Side-chain replacements in a nanobody against a GIY-YIG nuclease family protein

The target was a GIY-YIG nuclease family protein from Eubacteriales: MDKEKKKALRAQYDQRKPDMGIVCWQNGEKMWIAVSKDAKSDYNSSLFQLQLGIWPNREMQKAFTDNPDSFQWSLLKKLDYKERDEEHSDDLEFLYMMCMDEYPDAQQMRPGKR

The starting binder was this nanobody, numbered sequentially rather than by an antibody scheme: EVQLVESGGGLVQPGGSLTLSCAASGFSSSGSIMAWYRQAPGKKRELVAGILKYGQTQYMDSVKGRFTISRDNAKNSVYLQMNSLRAEDTAVYYCARVDMHDVFNPPTIHWGQGTLVTVSS

All structures and binding effects described here were predicted by computation, and none was measured.

The first mutant, L52D in the binder's CDR2, had greatly reduced predicted binding. L52 had rested against target D91, F94 and L95, and with aspartate there the nanobody could not be placed reliably. The replacement probably removed a hydrophobic contact while pushing a negative charge toward the acidic D91. The starting design remained the incumbent, the best design so far and the basis for the next mutant.

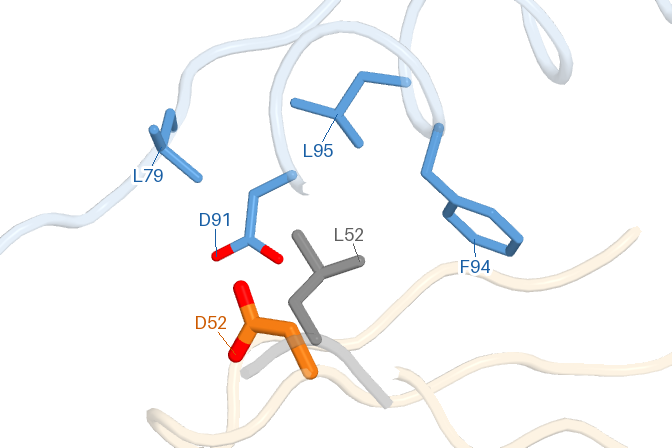
L52D laid onto the earlier pose near target L79, D91, F94 and L95, with the old side chain gray, the new one orange and target residues blue. Only one of the repeated predictions is pictured each time, with dashes for its possible hydrogen bonds; the text counts only contacts that most of the models share.

G50D, also in CDR2, was expected to be a weaker binder and was set aside. The glycine had only grazed target F94. Aspartate pressed against that ring, while binder Q56 lost its packing against target D80 and binder M60 lost contact with target E102. A carboxylate is a poor partner for an aromatic face, and its bulk may have shifted the neighboring contacts.

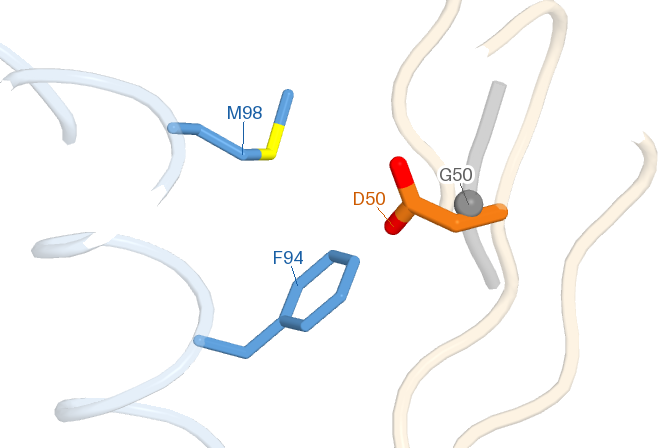
G50D beside target F94 and M98.

Predicted binding was reduced for I33V/F104N, which combined replacements in CDR1 and CDR3. Valine, one carbon smaller than isoleucine, still reached target F94 but no longer met D90. Asparagine gave up the contact that binder F104 had made with target G112. Either change could have been responsible, and neither was kept.

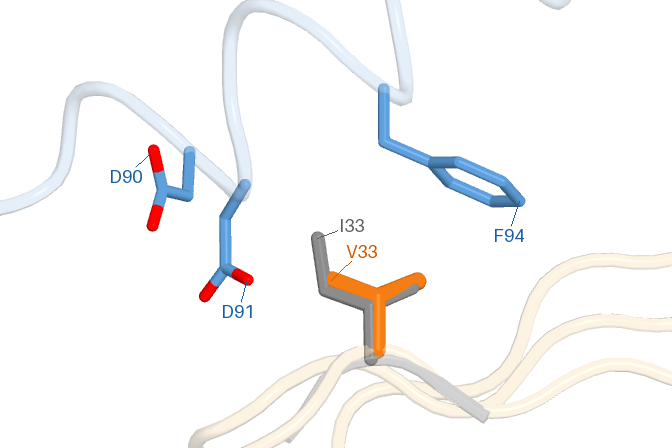
I33V with target D90, D91 and F94.

H101K in CDR3 left predicted binding essentially unchanged, so the incumbent stayed. Neither histidine nor lysine made a lasting contact with the target, which suggests that an added positive charge had little to act on at this position.

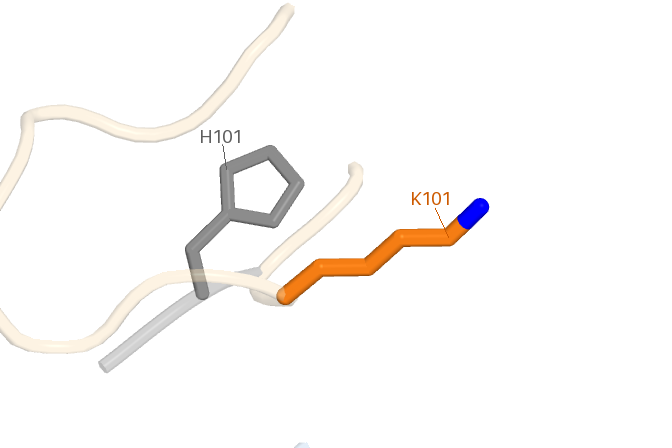
H101K, with no target residue near enough to draw.

The CDR3 mutant V98K/F104H was expected to bind more weakly. Lysine still lay against target F94, as valine had, but binder M100 lost its own contact with that ring. Histidine at binder position 104 did not hold on to target G112. A charged side chain may have disturbed the hydrophobic cluster around F94, although the effects of the two replacements could not be separated.

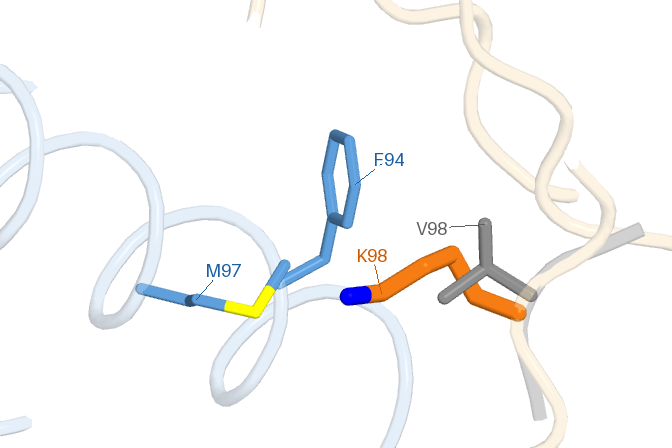
V98K near target F94 and M97.

With Q56Y/V103Q, in CDR2 and CDR3, predicted binding was reduced. Binder Q56 had hydrogen-bonded to the backbone of target K78 and D80; tyrosine stayed against L79 and D80 but made neither bond. Glutamine at binder position 103 kept valine's contact with target R114, touched K113 and bonded to the backbone of G112 and R114. Those additions were apparently not enough to offset what the mutant gave up.

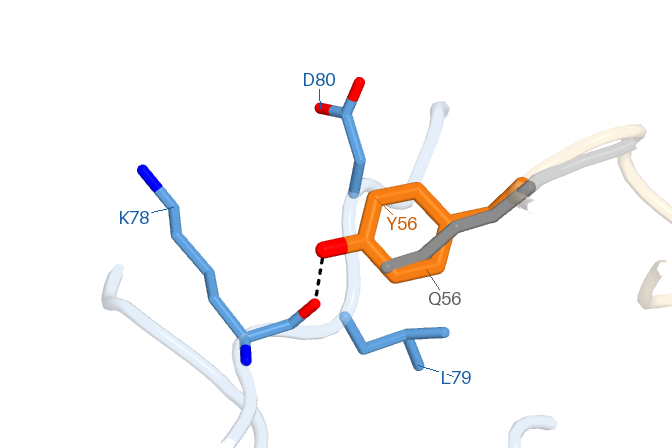
Q56Y alongside target K78, L79 and D80.

Q58W/V103W, in the same two loops, was expected to be a much weaker binder. In the incumbent, Q58 lay against target L95 and M98, and V103 against target R114. The mutant had no dependable modelled arrangement on the target. Tryptophan may have been too large at one or both sites, but there were no trustworthy new contacts to confirm this.

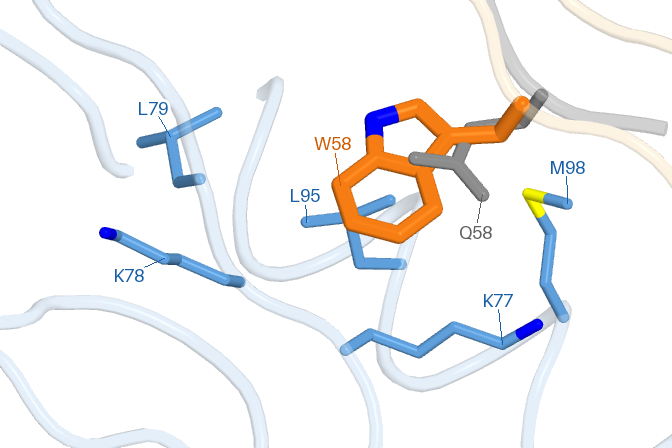
Q58W among target K77, K78, L79, L95 and M98.

Q56A/N105D reduced predicted binding. Alanine has no side-chain amide to bond with the target backbone, and it only brushed target L79 and D80, although binder Q58 picked up a bond to the backbone of target K78. Position 105 in CDR3 made no stable contact before or after. The loss of Q56 is the more visible explanation, but the extra negative charge could also have mattered.

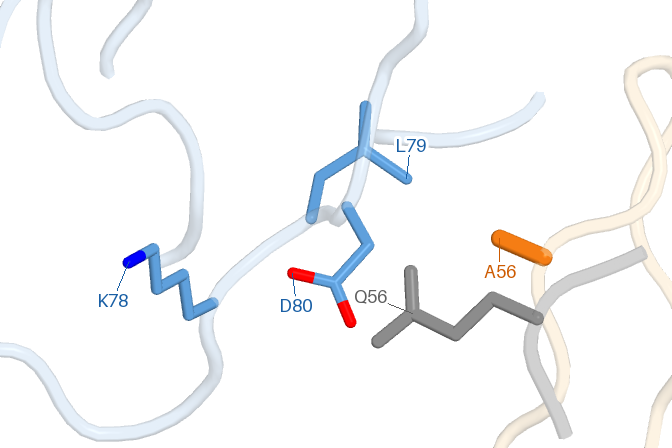
Q56A with target K78, L79 and D80.

Q56H, made alone, was expected to give a weaker binder. Histidine kept the hydrogen bond to the backbone of target D80 but lost the bond to K78 and the contact with L79. New hydrogen bonds appeared from binder Q58, Y59 and D61 to target K78, K77 and E102, respectively, without rescuing the result. Glutamine's flexible reach and its amide, both donor and acceptor, seem particularly suited to this stretch of backbone.

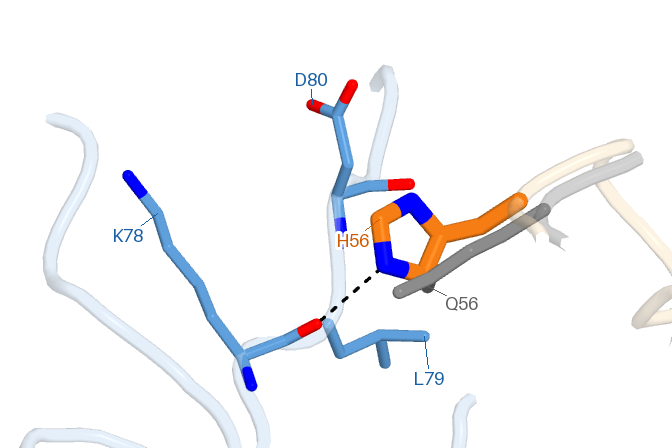
Q56H next to target K78, L79 and D80.

Predicted binding was sharply reduced by the CDR2 pair G50L/Q56Y. No reliable complex emerged, so only the old contacts offer clues. Binder G50 had sat just at the edge of target F94, and tyrosine removed the amide that bonded to the backbone of target K78 and D80. Leucine ordinarily suits an aromatic neighbor, so any harm it did probably came from a lack of room.

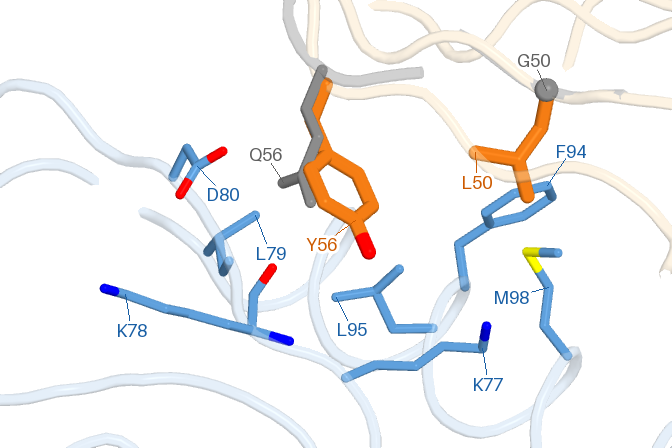
G50L/Q56Y laid onto the earlier pose, with target residues including K78, D80, F94 and M98.

S32K in CDR1 improved predicted binding, and this mutant became the incumbent. Neither serine nor lysine touched the target consistently, so the contacts do not explain the gain. One possibility is longer-range attraction to the acidic surface around target D90, which the adjacent binder residue I33 contacted.

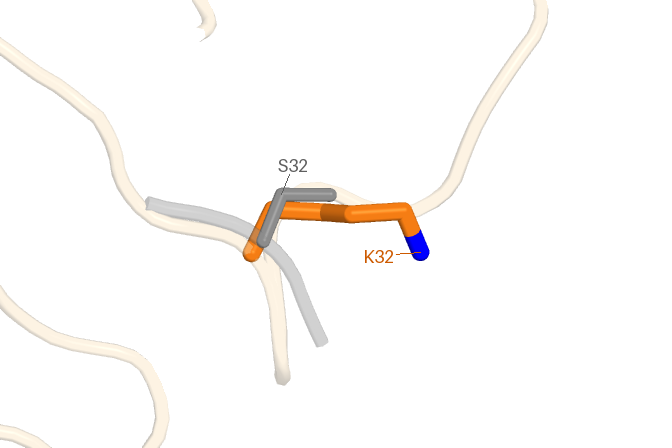
S32K, with no target residue near enough to draw.

I33V/G50E, built on the S32K design, was expected to bind far more weakly. Binder I33 had covered target D90 and F94, with G50 just reaching the same ring, and the mutant's position on the target was too uncertain to interpret. Both replacements may have contributed. Still, aspartate, leucine and glutamate at binder position 50 had all appeared in poorer mutants, consistent with a space too tight for such side chains.

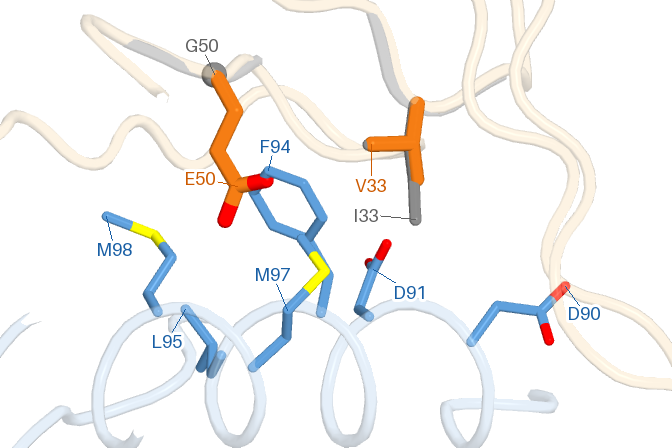
I33V/G50E laid onto the earlier pose, with target residues including D90, D91, F94 and M98.

The CDR3 pair D99R/D102G was expected to make a stronger binder, and it joined S32K in the incumbent. Binder position 99 had no persistent contact in either form. Binder D102 had none either, whereas glycine there formed a backbone hydrogen bond with target E93. Binder V103 moved from target R114 to Y96, and F104 settled against target Q108 and G112. Removing acidic residues may have eased repulsion from the acidic target helix, and glycine may have let the loop bend closer, but neither replacement was tested alone.

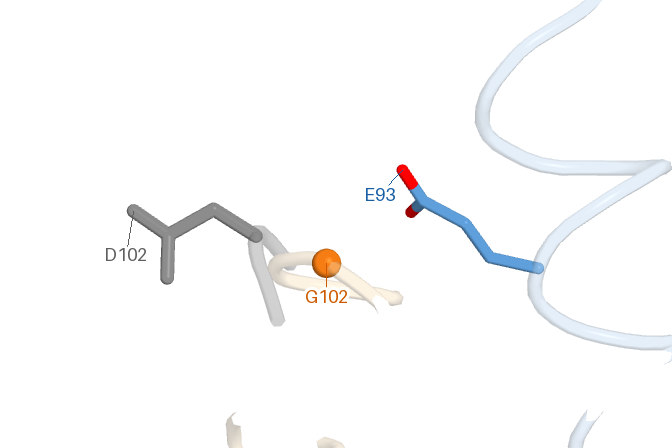
D102G beside target E93.

A35W/G102H, in CDR1 and CDR3, greatly reduced predicted binding. Binder A35 had made only glancing contact with target F94, and G102 had supplied the backbone bond to target E93. The mutant could not be modelled on the target with any certainty. Both replacements put a ring where a very small residue had been, so crowding at either site is plausible.

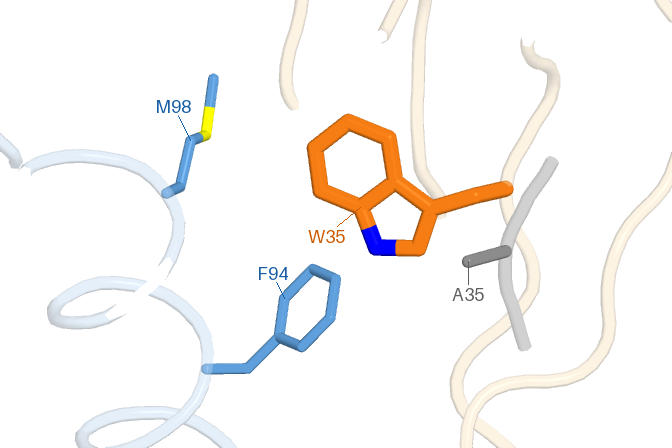
A35W near target F94 and M98.

Q56H was then tried on the updated incumbent, and predicted binding was again reduced. This time histidine merely leaned on target D80, with no hydrogen bond to the backbone of K78 or D80, and binder M100 lost contact with target D90. The same outcome in two backgrounds strengthened the case for glutamine.

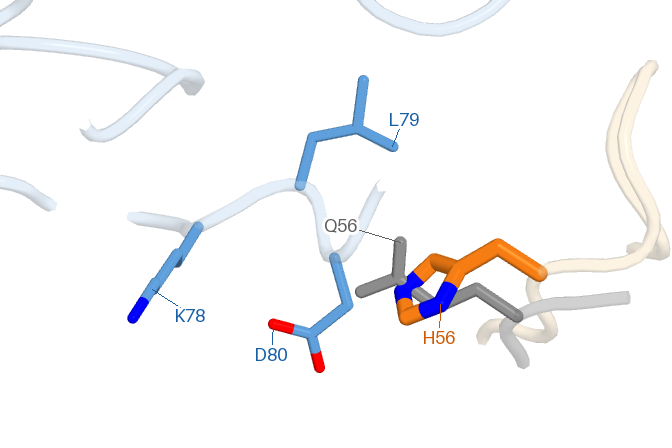
Q56H with target K78, L79 and D80.

Predicted binding was improved by Q58D/Y59I in CDR2, and both replacements were carried forward. Aspartate kept glutamine's contacts with target L95 and M98 and added a salt bridge to K77. Binder Y59 had only skimmed target K77, M98 and E102, and isoleucine skimmed M98 alone. Binder A35, M60 and D61 gained packing against target F94, M98 and E102, respectively, while binder Q56 lost its packing against target D80 but kept its hydrogen bonds. The salt bridge is an attractive explanation, though the share due to Y59I is unknown.

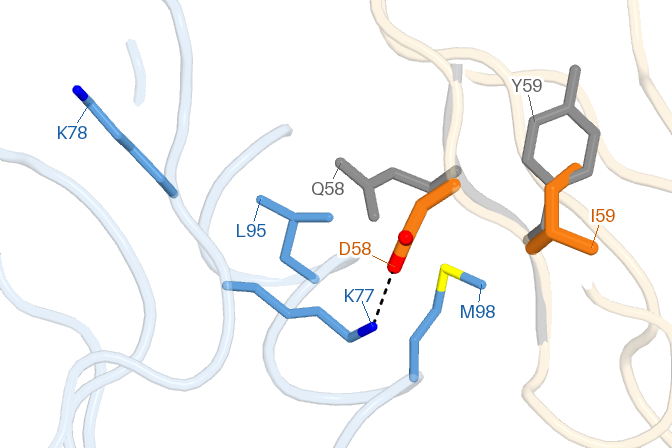
Q58D/Y59I among target K77, K78, L95 and M98.

Q56A/F104T was expected to be a weaker binder than this new incumbent. Alanine forfeited the bonds to the backbone of target K78 and D80. Threonine hardly reached target Q108, where phenylalanine had lain across Q108, P111 and G112. Binder M60 also came away from target M98, D101 and E102, while binder K53 formed a salt bridge with target D90 and Y54 met target E86 and H88. This pattern suggests that the nanobody rocked toward one end of the site.

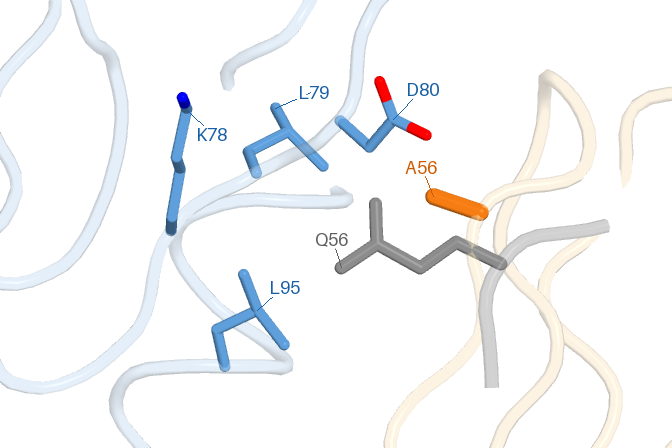
Q56A near target K78, L79, D80 and L95.

With F104L alone, predicted binding was about unchanged, and the incumbent was retained. Leucine made only faint contact with target Q108 and gave up P111 and G112. The ring's contacts with this target loop therefore seem to have contributed little. That points toward the partner replacements in the earlier position 104 mutants, although their more polar asparagine, histidine and threonine may have carried costs that leucine did not.

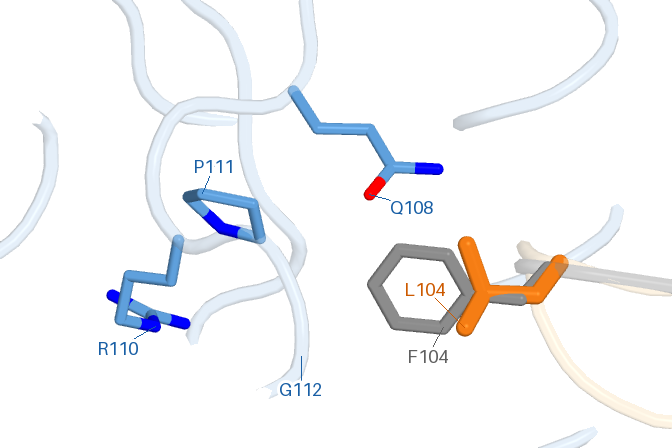
F104L with target Q108, R110, P111 and G112.

The best design overall carried S32K/Q58D/Y59I/D99R/D102G and was expected to be a much stronger binder than the start. Its sequence was: EVQLVESGGGLVQPGGSLTLSCAASGFSSSGKIMAWYRQAPGKKRELVAGILKYGQTDIMDSVKGRFTISRDNAKNSVYLQMNSLRAEDTAVYYCARVRMHGVFNPPTIHWGQGTLVTVSS

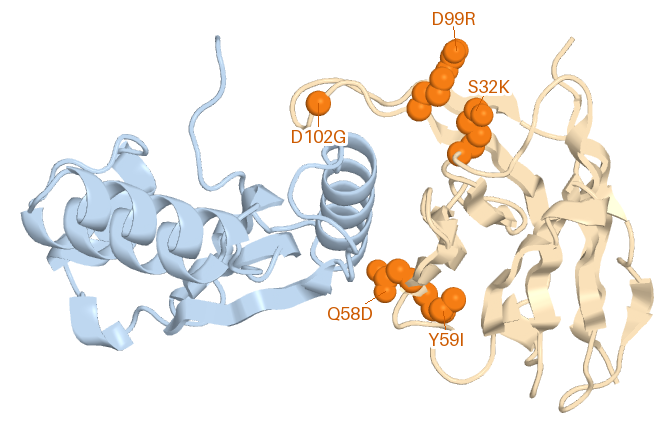
The whole final complex, with the target pale blue, the binder pale orange and the side chains that differ from the start as orange spheres.

The predictions favor a binder that covers the target's helical patch of F94, L95 and M98 with hydrophobic side chains. In the confidently modelled final complex, binder I33, A35, L47, L52, V98 and M100 surrounded target F94, and binder M60 extended the cover to target M98. Charge and extra bulk in this region are best avoided. Aspartate at binder position 50 or 52 was enough alone to reduce predicted binding, and mutants with large residues at 35, 50 or 58 fared very poorly, though always alongside a second replacement. Glycine at 50 and alanine at 35 remain the favored choices.

Around that patch, the predictions favor precisely placed polar groups: glutamine at binder position 56 for the backbone of target K78 and D80, aspartate at 58 facing target K77, and glycine at 102 with its backbone bond to target E93. Support for the latter two came only from paired replacements. Binder position 104 accepted either phenylalanine or leucine. Lysine at 32 was favored, as was arginine at 99 together with glycine at 102, but lysine at 101 made no evident difference, so the predicted value of positive charge appears to depend on where it is placed.